The starting design was an antibody Fv, a pair of heavy and light variable domains, that had no well-defined resting place on its target, a bacterial winged helix-turn-helix transcriptional regulator. All structures and outcomes here came from a structure prediction model, and real binding may differ.

Target sequence: MTDVVSGACRALAHPVRRALLRSMSAGECDVGHLCTGAALDQPTVSKHLAALRRAGLVQVRVDGPRRCYSLAHPETLRPLLALLEELANRDDAAER

Starting design: VH: EVKLVESEGGLVQPGSSMKFSCTASGFTIKNKGMAWVRQVPGKGLEWVANINGELPTTDYLDSLKSRFIISRDNAKNILYLQMSSLKSEDTATYYCARTALFRGMDYWGQGTTLTVSS VL: DIVMTQSQKFMSTSVGDRVSVTCKASQNIDDFLAWYQQKPGQSPKALIYSATKRYSGVPDRFTGSGSGTDFTLTINNVQSEDLAYFCQQNYRRIWTFGGGTKLEIK

Computed backbone of the complex, before any changes:
Amino acid sequence: MTDVVSGACRALAHPVRRALLRSMSAGECDVGHLCTGAALDQPTVSKHLAALRRAGLVQVRVDGPRRCYSLAHPETLRPLLALLEELANRDDAAER
Amino acid sequence: EVKLVESEGGLVQPGSSMKFSCTASGFTIKNKGMAWVRQVPGKGLEWVANINGELPTTDYLDSLKSRFIISRDNAKNILYLQMSSLKSEDTATYYCARTALFRGMDYWGQGTTLTVSS
Amino acid sequence: DIVMTQSQKFMSTSVGDRVSVTCKASQNIDDFLAWYQQKPGQSPKALIYSATKRYSGVPDRFTGSGSGTDFTLTINNVQSEDLAYFCQQNYRRIWTFGGGTKLEIK
Repeated sequence: MTDVVSGACRALAHPVRRALLRSMSAGECDVGHLCTGAALDQPTVSKHLAALRRAGLVQVRVDGPRRCYSLAHPETLRPLLALLEELANRDDAAER
Repeated sequence: EVKLVESEGGLVQPGSSMKFSCTASGFTIKNKGMAWVRQVPGKGLEWVANINGELPTTDYLDSLKSRFIISRDNAKNILYLQMSSLKSEDTATYYCARTALFRGMDYWGQGTTLTVSS
Repeated sequence: DIVMTQSQKFMSTSVGDRVSVTCKASQNIDDFLAWYQQKPGQSPKALIYSATKRYSGVPDRFTGSGSGTDFTLTINNVQSEDLAYFCQQNYRRIWTFGGGTKLEIK
């Protein structure tokens, strides 16, 4: 039995993976830019991208030597990422 | 209320370095997206850099990424822009802004002016 | 990079008029477009996000429309100040702005 929701939640629990999803949320992003943006080496970023891909959260398009990542289901994931940002921002509301 | 206040601008010579700060109040910057945007007098707006999330992650305009560094001090609630090897083209009003995922920039500071001239 | 074009740099209008400011993206950006207003000597203020959605506190005389590559900000009941309007895409990680459209009030 495949538990897609649990797999997605486990993938989303890691802050690096959330950061990578945020970085590609507005369009495709190649691995080089993901590494630079997160200040992480390529083997580390590649491991997280593989976990996100196994969880069905990202897709890859090969363009010659480049691998470009994007959200697998942007119409679903973009609202979800926005809600996660709102959840994180509740600390800001409490400071009011 | 949300408020963003940039540090004082200045006149510097080409090749110099300068660091702007932006003090945020009314919200905590640690989990927010933040950005710098600049505007040359009489011209349009140019996005400079973002810093996002708790890690954080950063992104830069490609032409600036070798000379500009965006950073933040979460404890002090301050955003920074470190600029090096300044050129006359960098003369502009610099705005700090808060960003939200899929929304762009919802709050802007009042701006601070950098002049790079001999 | 995605080029954002506001083909009209200046538009003449009168107080109370309805005007449409246009913005064209060089490629599909879905609805990842924002509109900003800038008064002389002031910083930009956010008006519209996601092409059509107003920020809290923005009057309903501002209406955003369009998707893909062609976007419009419609301003009903134009007010008496010289104002500039800028579009901005946040579809790609490199954000870009249109060149701006200034309303000239006659």

Numbering runs sequentially along each chain, and antibody residues are marked heavy or light. Each variant was built on and compared with the reference, the best design up to that point.

The first variant combined heavy p.Phe27His in CDR-H1 with heavy p.Leu55Ile in CDR-H2. Without a settled pose, neither original residue had identifiable partners. The pair outperformed the start in silico and became the reference. Heavy Ile55 lay against target Pro15 and Val16, while heavy His27 grazed target Asp92. A branched hydrocarbon plausibly suited that nonpolar patch, though either substitution could have produced the gain.

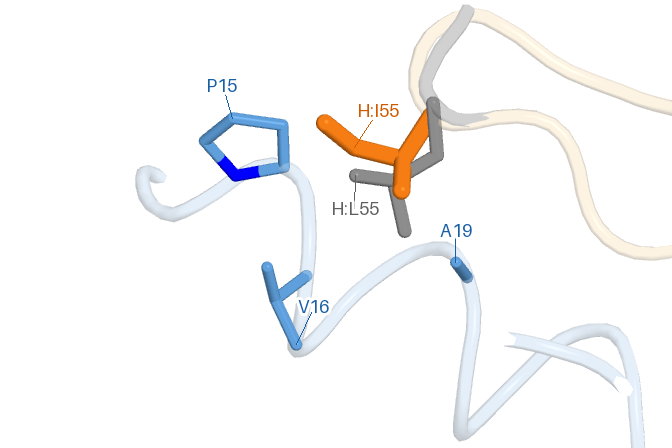
Heavy p.Leu55Ile beside target Pro15, Val16 and Ala19, with the old side chain in gray, the new one in orange and target residues in blue. Here and below, any dashes link polar atoms that lie close in one sampled model; some don't hold up in repeat predictions, and the text doesn't count them.

Light p.Tyr91Glu changed a CDR-L3 residue that only brushed target Ala26 and Gly27. It came out far behind in the prediction, and the model no longer placed the antibody with confidence. Those target residues offer no positive charge, so a carboxylate may have been a poor replacement for an aromatic ring.

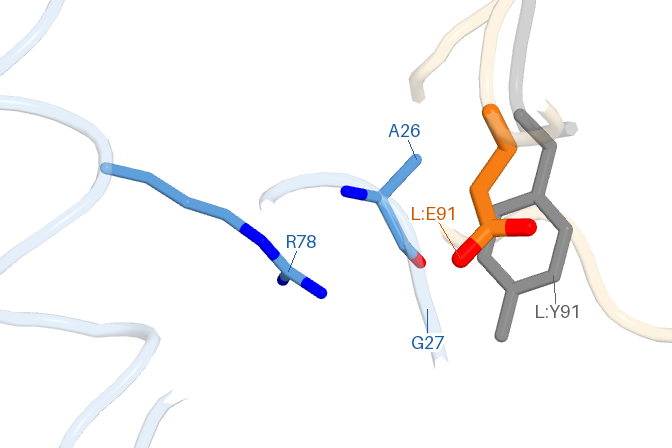
Light p.Tyr91Glu laid onto the earlier design's pose, with target Ala26, Gly27 and Arg78.

Heavy p.Thr58Pro and p.Phe102Thr were tried together. Heavy Thr58 had a backbone-to-backbone hydrogen bond with target Gly37, and heavy Phe102 in CDR-H3 rested on target Ser25 and Arg78. This variant was predicted to be strongly deleterious and had no reliable pose. Proline cannot donate a backbone hydrogen bond and threonine covers much less surface than phenylalanine, so both were plausible culprits.

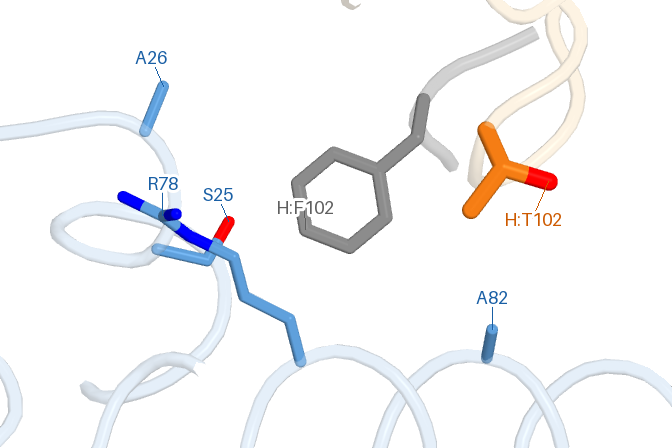
Heavy p.Phe102Thr laid onto the earlier design's pose, with target Ser25, Ala26, Arg78 and Ala82.

Next came heavy p.Thr57Tyr with light p.Arg93Trp. The threonine sat against target Gly37 and Ala38, while the arginine lay along target Ser23 and hydrogen-bonded to its backbone. The combination underperformed in silico, and its placement became uncertain. Two bulky rings may have been hard to accommodate, or the arginine's hydrogen bond may have been missed.

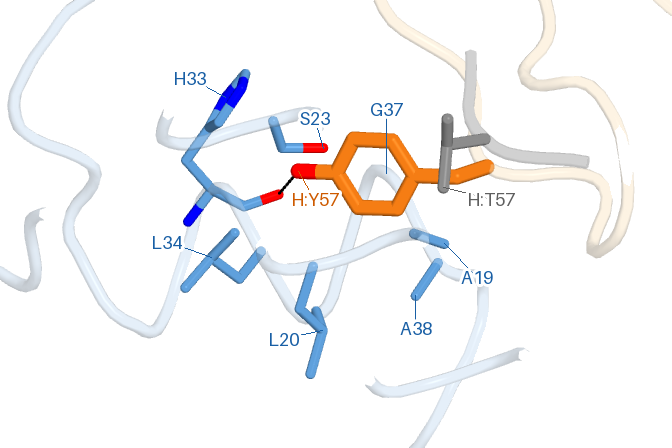
Heavy p.Thr57Tyr with surrounding target residues, including Ser23, Leu34, Gly37 and Ala38.

Heavy p.Asn52Asp was paired with light p.Asn90Ser. Heavy Asn52 both contacted and hydrogen-bonded to target Arg22, whereas light Asn90 just reached target Ala26. The changes were expected to reduce affinity, and no dependable pose emerged. Aspartate beside arginine looks attractive on paper, but any benefit was either absent or outweighed by the light-chain change.

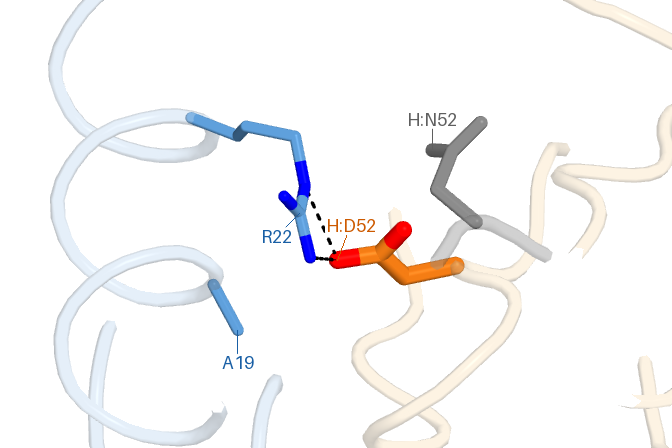
Heavy p.Asn52Asp near target Ala19 and Arg22.

Another variant carried heavy p.Gly26Lys, heavy p.Tyr107Leu and light p.Tyr91Leu. Neither heavy residue had a consistent target partner, and the light tyrosine skimmed target Ala26 and Gly27. The prediction put this design far behind, again without a clear pose. Both replacements of light Tyr91 had now accompanied large losses, suggesting that its ring mattered, although here the heavy substitutions could also have disturbed their loops.

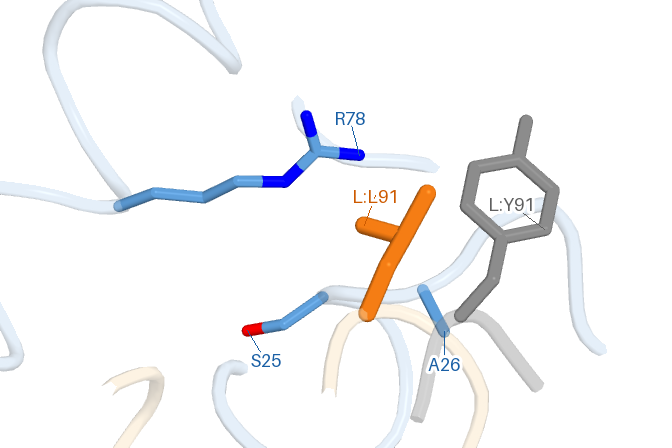
Light p.Tyr91Leu with target Ser25, Ala26 and Arg78.

Light p.Arg92Val altered a residue in slight contact with the target loop at Gly27 and Glu28 and the preceding Ala26. It was expected to reduce affinity sharply, and the pose dissolved. Valine lacks the reach, charge and hydrogen-bond donors that probably suited arginine to this acidic loop.

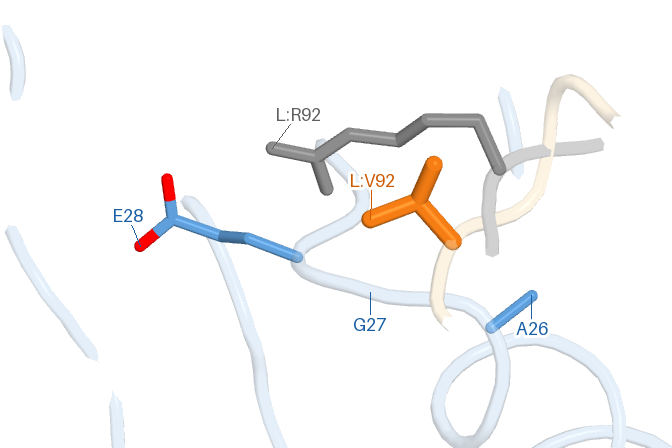
Light p.Arg92Val beside target Ala26, Gly27 and Glu28.

Heavy p.Ala100Ser and p.Leu101Phe in CDR-H3 were combined with light p.Phe32Trp in CDR-L1. Heavy Ala100 had scarcely met target Glu85. Heavy Leu101 leaned on target Arg22 and Leu81 and bonded to Glu85 through its backbone, and light Phe32 lay on target Arg78. The variant came out far ahead in the prediction and became the reference.

Heavy Ser100 now hydrogen-bonded to target Glu85. Heavy Phe101 kept the backbone bond and the Arg22 contact, though not Leu81, and light Trp32 spread across target Ser25, Ala26 and Arg78. The pose also shifted: heavy Glu54 formed a salt bridge with target Arg22, heavy Phe102 reached the same arginine, and heavy Thr57 traded target Gly37 for Ala39. Heavy Asn52 lost its packing against Arg22, and heavy Thr58 its bond to Gly37. The added hydroxyl and larger rings probably improved the fit, but their contributions could not be separated.

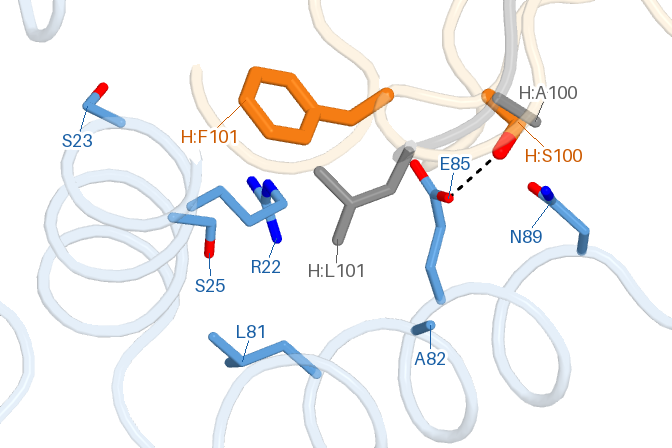
Heavy p.Leu101Phe and p.Ala100Ser with target residues including Arg22, Leu81 and Glu85.

Heavy p.Phe102Leu, heavy p.Arg103Ser and light p.Asp31Gln followed. Heavy Phe102 had been nestled among target Arg22, Leu81, Ala82 and Glu85, with a backbone bond to that glutamate. Heavy Arg103 formed a salt bridge with target Glu86, and light Asp31 one with target Arg78. This trio underperformed badly in silico. The leucine retained only Ala82, and the serine and glutamine found no stable partners. The pose moved, with heavy Asn52 and Thr57 picking up contacts while heavy Glu54 lost target Arg22 and heavy Ser100 lost Glu85. Removing a central ring and two charge pairs at once likely cost more than the rearrangement recovered.

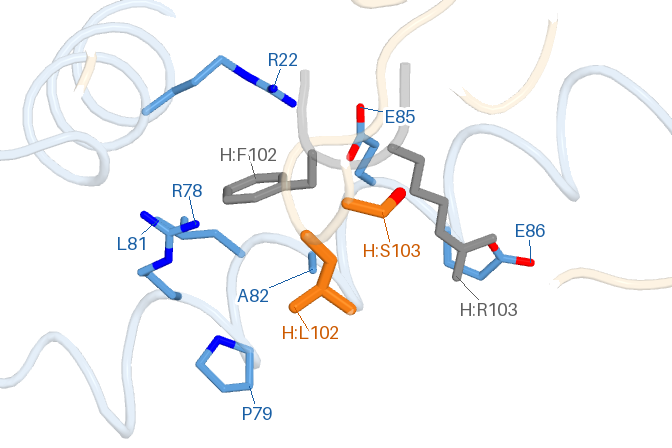
Heavy p.Phe102Leu and p.Arg103Ser with target residues including Arg22, Ala82, Glu85 and Glu86.

Heavy p.Asp106Ala changed a residue near the base of CDR-H3 that had no lasting contact with the target. It was predicted to be beneficial and was carried into the new reference. The alanine made no steady contact either, so the contacts did not explain the gain. A change in loop shape or the removal of a negative charge may have helped indirectly.

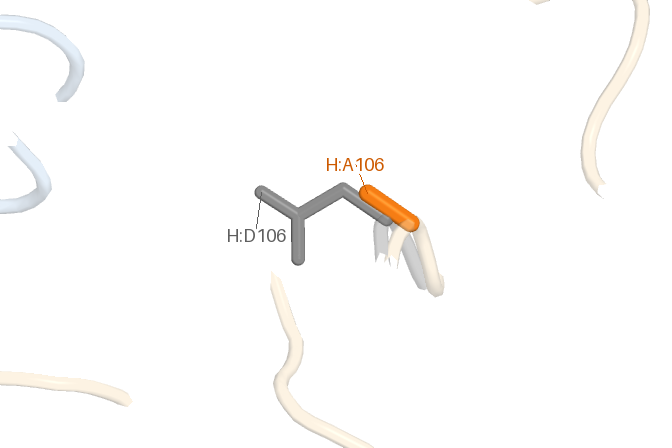
Heavy p.Asp106Ala, with no target residue close enough to be drawn.

Heavy p.Asn52Leu came with light p.Arg93Tyr. By now the asparagine only grazed target Arg22, and the arginine rested on target Gly37. The pair fell behind in the prediction. The leucine brushed Gly37, the tyrosine covered target Ser23 and Gly37, and heavy Thr57 gained a hydrogen bond to the backbone of target Ala38. Those additions did not account for the decline, which may have reflected lost polarity or charge.

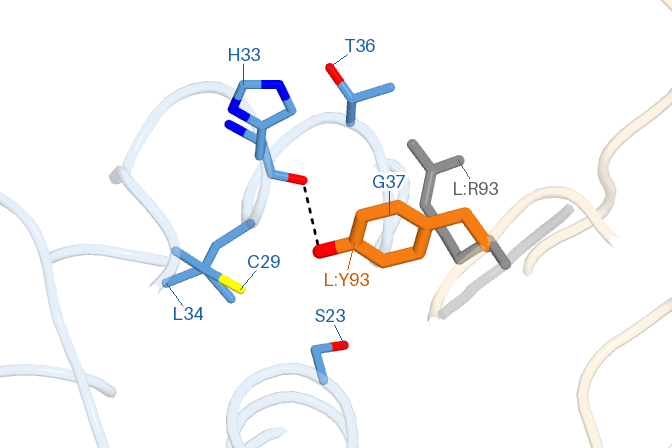
Light p.Arg93Tyr with target residues including Ser23, Thr36 and Gly37.

Heavy p.Thr57Pro replaced the side chain lying against target Ala38 and Ala39. The reference outperformed it in silico. Proline held neither contact, perhaps because its rigid ring reshaped this stretch of CDR-H2.

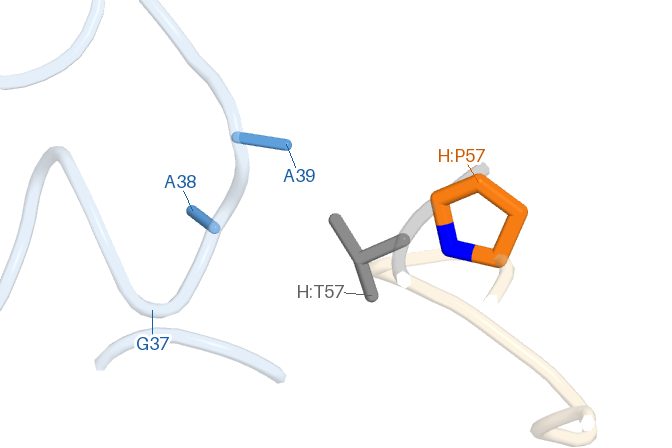
Heavy p.Thr57Pro near target Gly37, Ala38 and Ala39.

Heavy p.His27Arg changed a residue that had settled against target Asp91. The substitution was expected to reduce affinity. Arginine made only glancing contact with target Asp91 and Ala93 and formed no salt bridge, suggesting that the compact ring fitted better than a long, flexible cation.

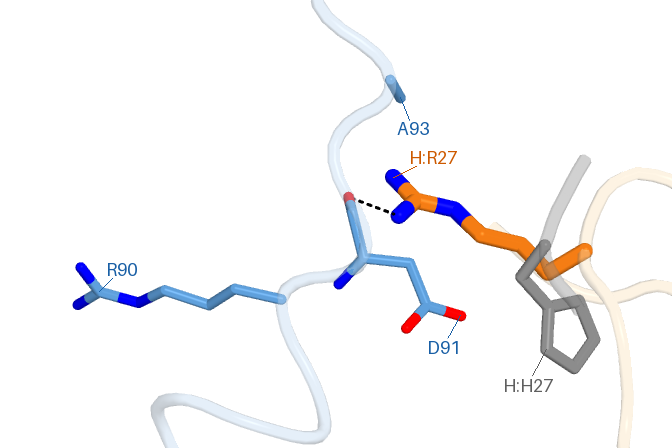
Heavy p.His27Arg beside target Arg90, Asp91 and Ala93.

Light p.Arg93Pro revisited the arginine resting on target Gly37. The model rated it deleterious. Proline had no consistent target contact, probably because it was too short, and it may also have constrained CDR-L3.

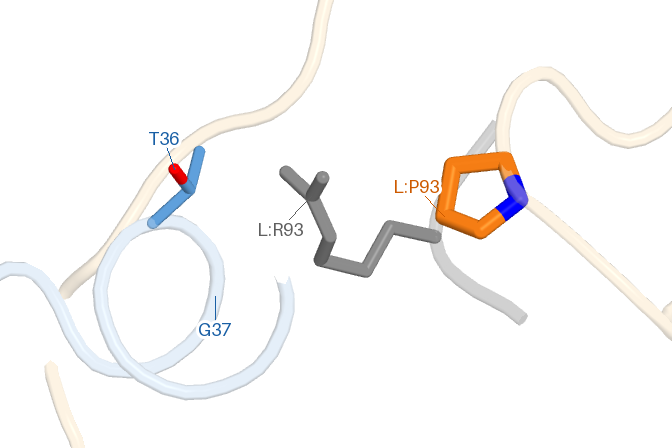
Light p.Arg93Pro near target Thr36 and Gly37.

Light p.Arg92Lys exchanged one basic residue for another where arginine hydrogen-bonded to the backbone of target Gly27 and Glu28. It underperformed in silico. Lysine kept no steady contact, and neighboring light Arg93 came away from target Gly37. Together with the valine result, this suggested that the site needed arginine's forked array of hydrogen-bond donors, and that positive charge alone was insufficient.

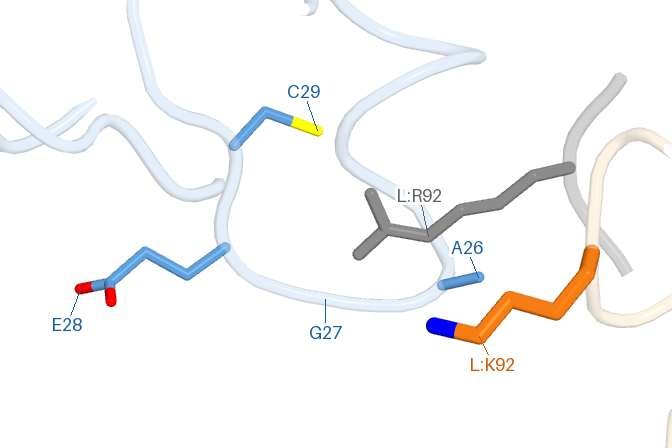
Light p.Arg92Lys beside target Ala26, Gly27, Glu28 and Cys29.

Heavy p.His27Phe and light p.Trp32Phe restored two starting residues. The histidine had contacted target Asp91, and the tryptophan target Ser25, Ala26 and Arg78. The double reversion came out behind in the prediction. Both phenylalanines kept those partners, while light Arg92 switched a backbone bond from target Glu28 to Ala26. Such similar contacts explained little, though histidine's polarity or tryptophan's broader face may have been missed.

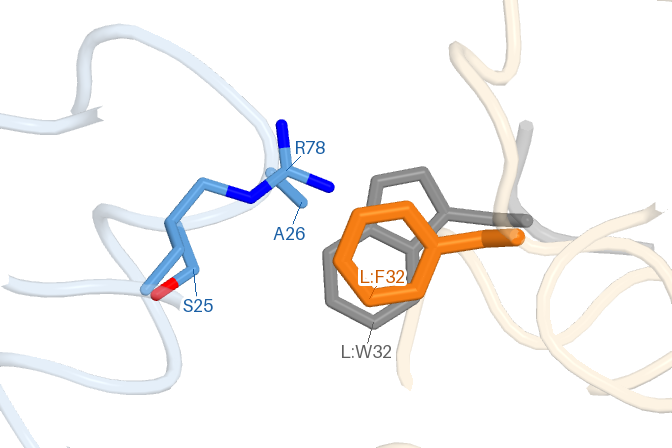
Light p.Trp32Phe with target Ser25, Ala26 and Arg78.

Heavy p.Ile55Tyr, heavy p.Tyr107Asn and light p.Arg93Gly were introduced together. Heavy Ile55 covered target Pro15, Val16 and Ala19, heavy Tyr107 had no regular partner, and light Arg93 touched target Gly37. The set was predicted to be deleterious. Heavy Tyr55 kept Val16 but otherwise turned to target Ala38 and Leu40, hydrogen-bonding to the Ala38 backbone. The asparagine and glycine made no stable contacts, heavy Thr57 lost target Ala39, and heavy Glu54 gained target Ala88. Leaving much of the nonpolar patch and removing the arginine could each have contributed.

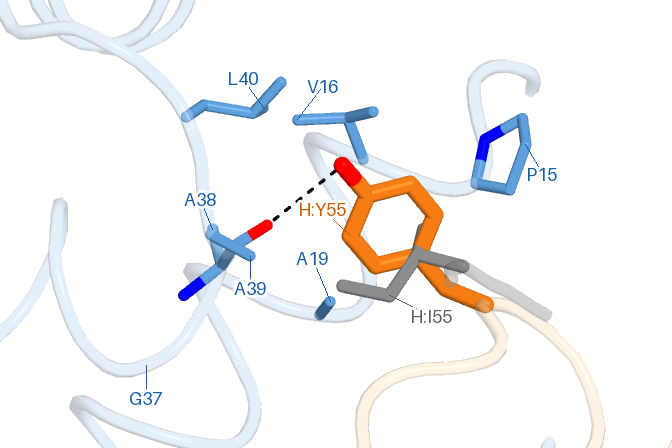
Heavy p.Ile55Tyr with target residues including Pro15, Val16, Ala19, Ala38 and Leu40.

The best design overall was the reference established by heavy p.Asp106Ala, which also carried heavy p.Phe27His, p.Leu55Ile, p.Ala100Ser and p.Leu101Phe and light p.Phe32Trp. It far outperformed the start in silico, although the model was only moderately sure of its interface.

Final design: VH: EVKLVESEGGLVQPGSSMKFSCTASGHTIKNKGMAWVRQVPGKGLEWVANINGEIPTTDYLDSLKSRFIISRDNAKNILYLQMSSLKSEDTATYYCARTSFFRGMAYWGQGTTLTVSS VL: DIVMTQSQKFMSTSVGDRVSVTCKASQNIDDWLAWYQQKPGQSPKALIYSATKRYSGVPDRFTGSGSGTDFTLTINNVQSEDLAYFCQQNYRRIWTFGGGTKLEIK

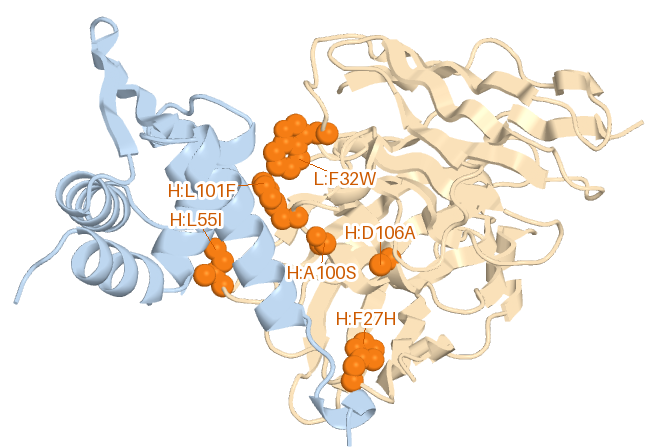
The whole final complex, with the target in pale blue, the binder in pale orange and side chains that differ from the start as orange spheres.

At the center of this interface, the predictions favored aromatic rings at heavy 101 and 102 against target Arg22, with Phe102 also reaching the helical surface from Arg78 to Glu85. Both residues bonded to target Glu85 through their backbones, joined by the hydroxyl of heavy Ser100, while light Trp32 covered target Ser25, Ala26 and Arg78. Complementary charges surrounded them: heavy Glu54 with target Arg18 and Arg22, heavy Arg98 with Asp91, heavy Arg103 with Glu86, and light Asp31 with Arg78. These residues were changed only in groups or not at all, so their individual worth remained uncertain.

Toward the edges, the model preferred a branched nonpolar residue at heavy 55 for target Pro15, Val16 and Ala19, threonine at heavy 57 for Ala38 and Ala39, and histidine at heavy 27 for Asp91. Away from the contact surface, it favored alanine over aspartate at heavy 106. In CDR-L3 it favored tyrosine at light 91 on target Ala26, arginine at light 92 for the Gly27 and Glu28 backbone, and arginine at light 93 on Gly37. The predictions argued against proline at heavy 57 or light 93, glutamate at light 91, arginine at heavy 27, shrinking heavy Phe102, and replacing light Arg92, even with lysine.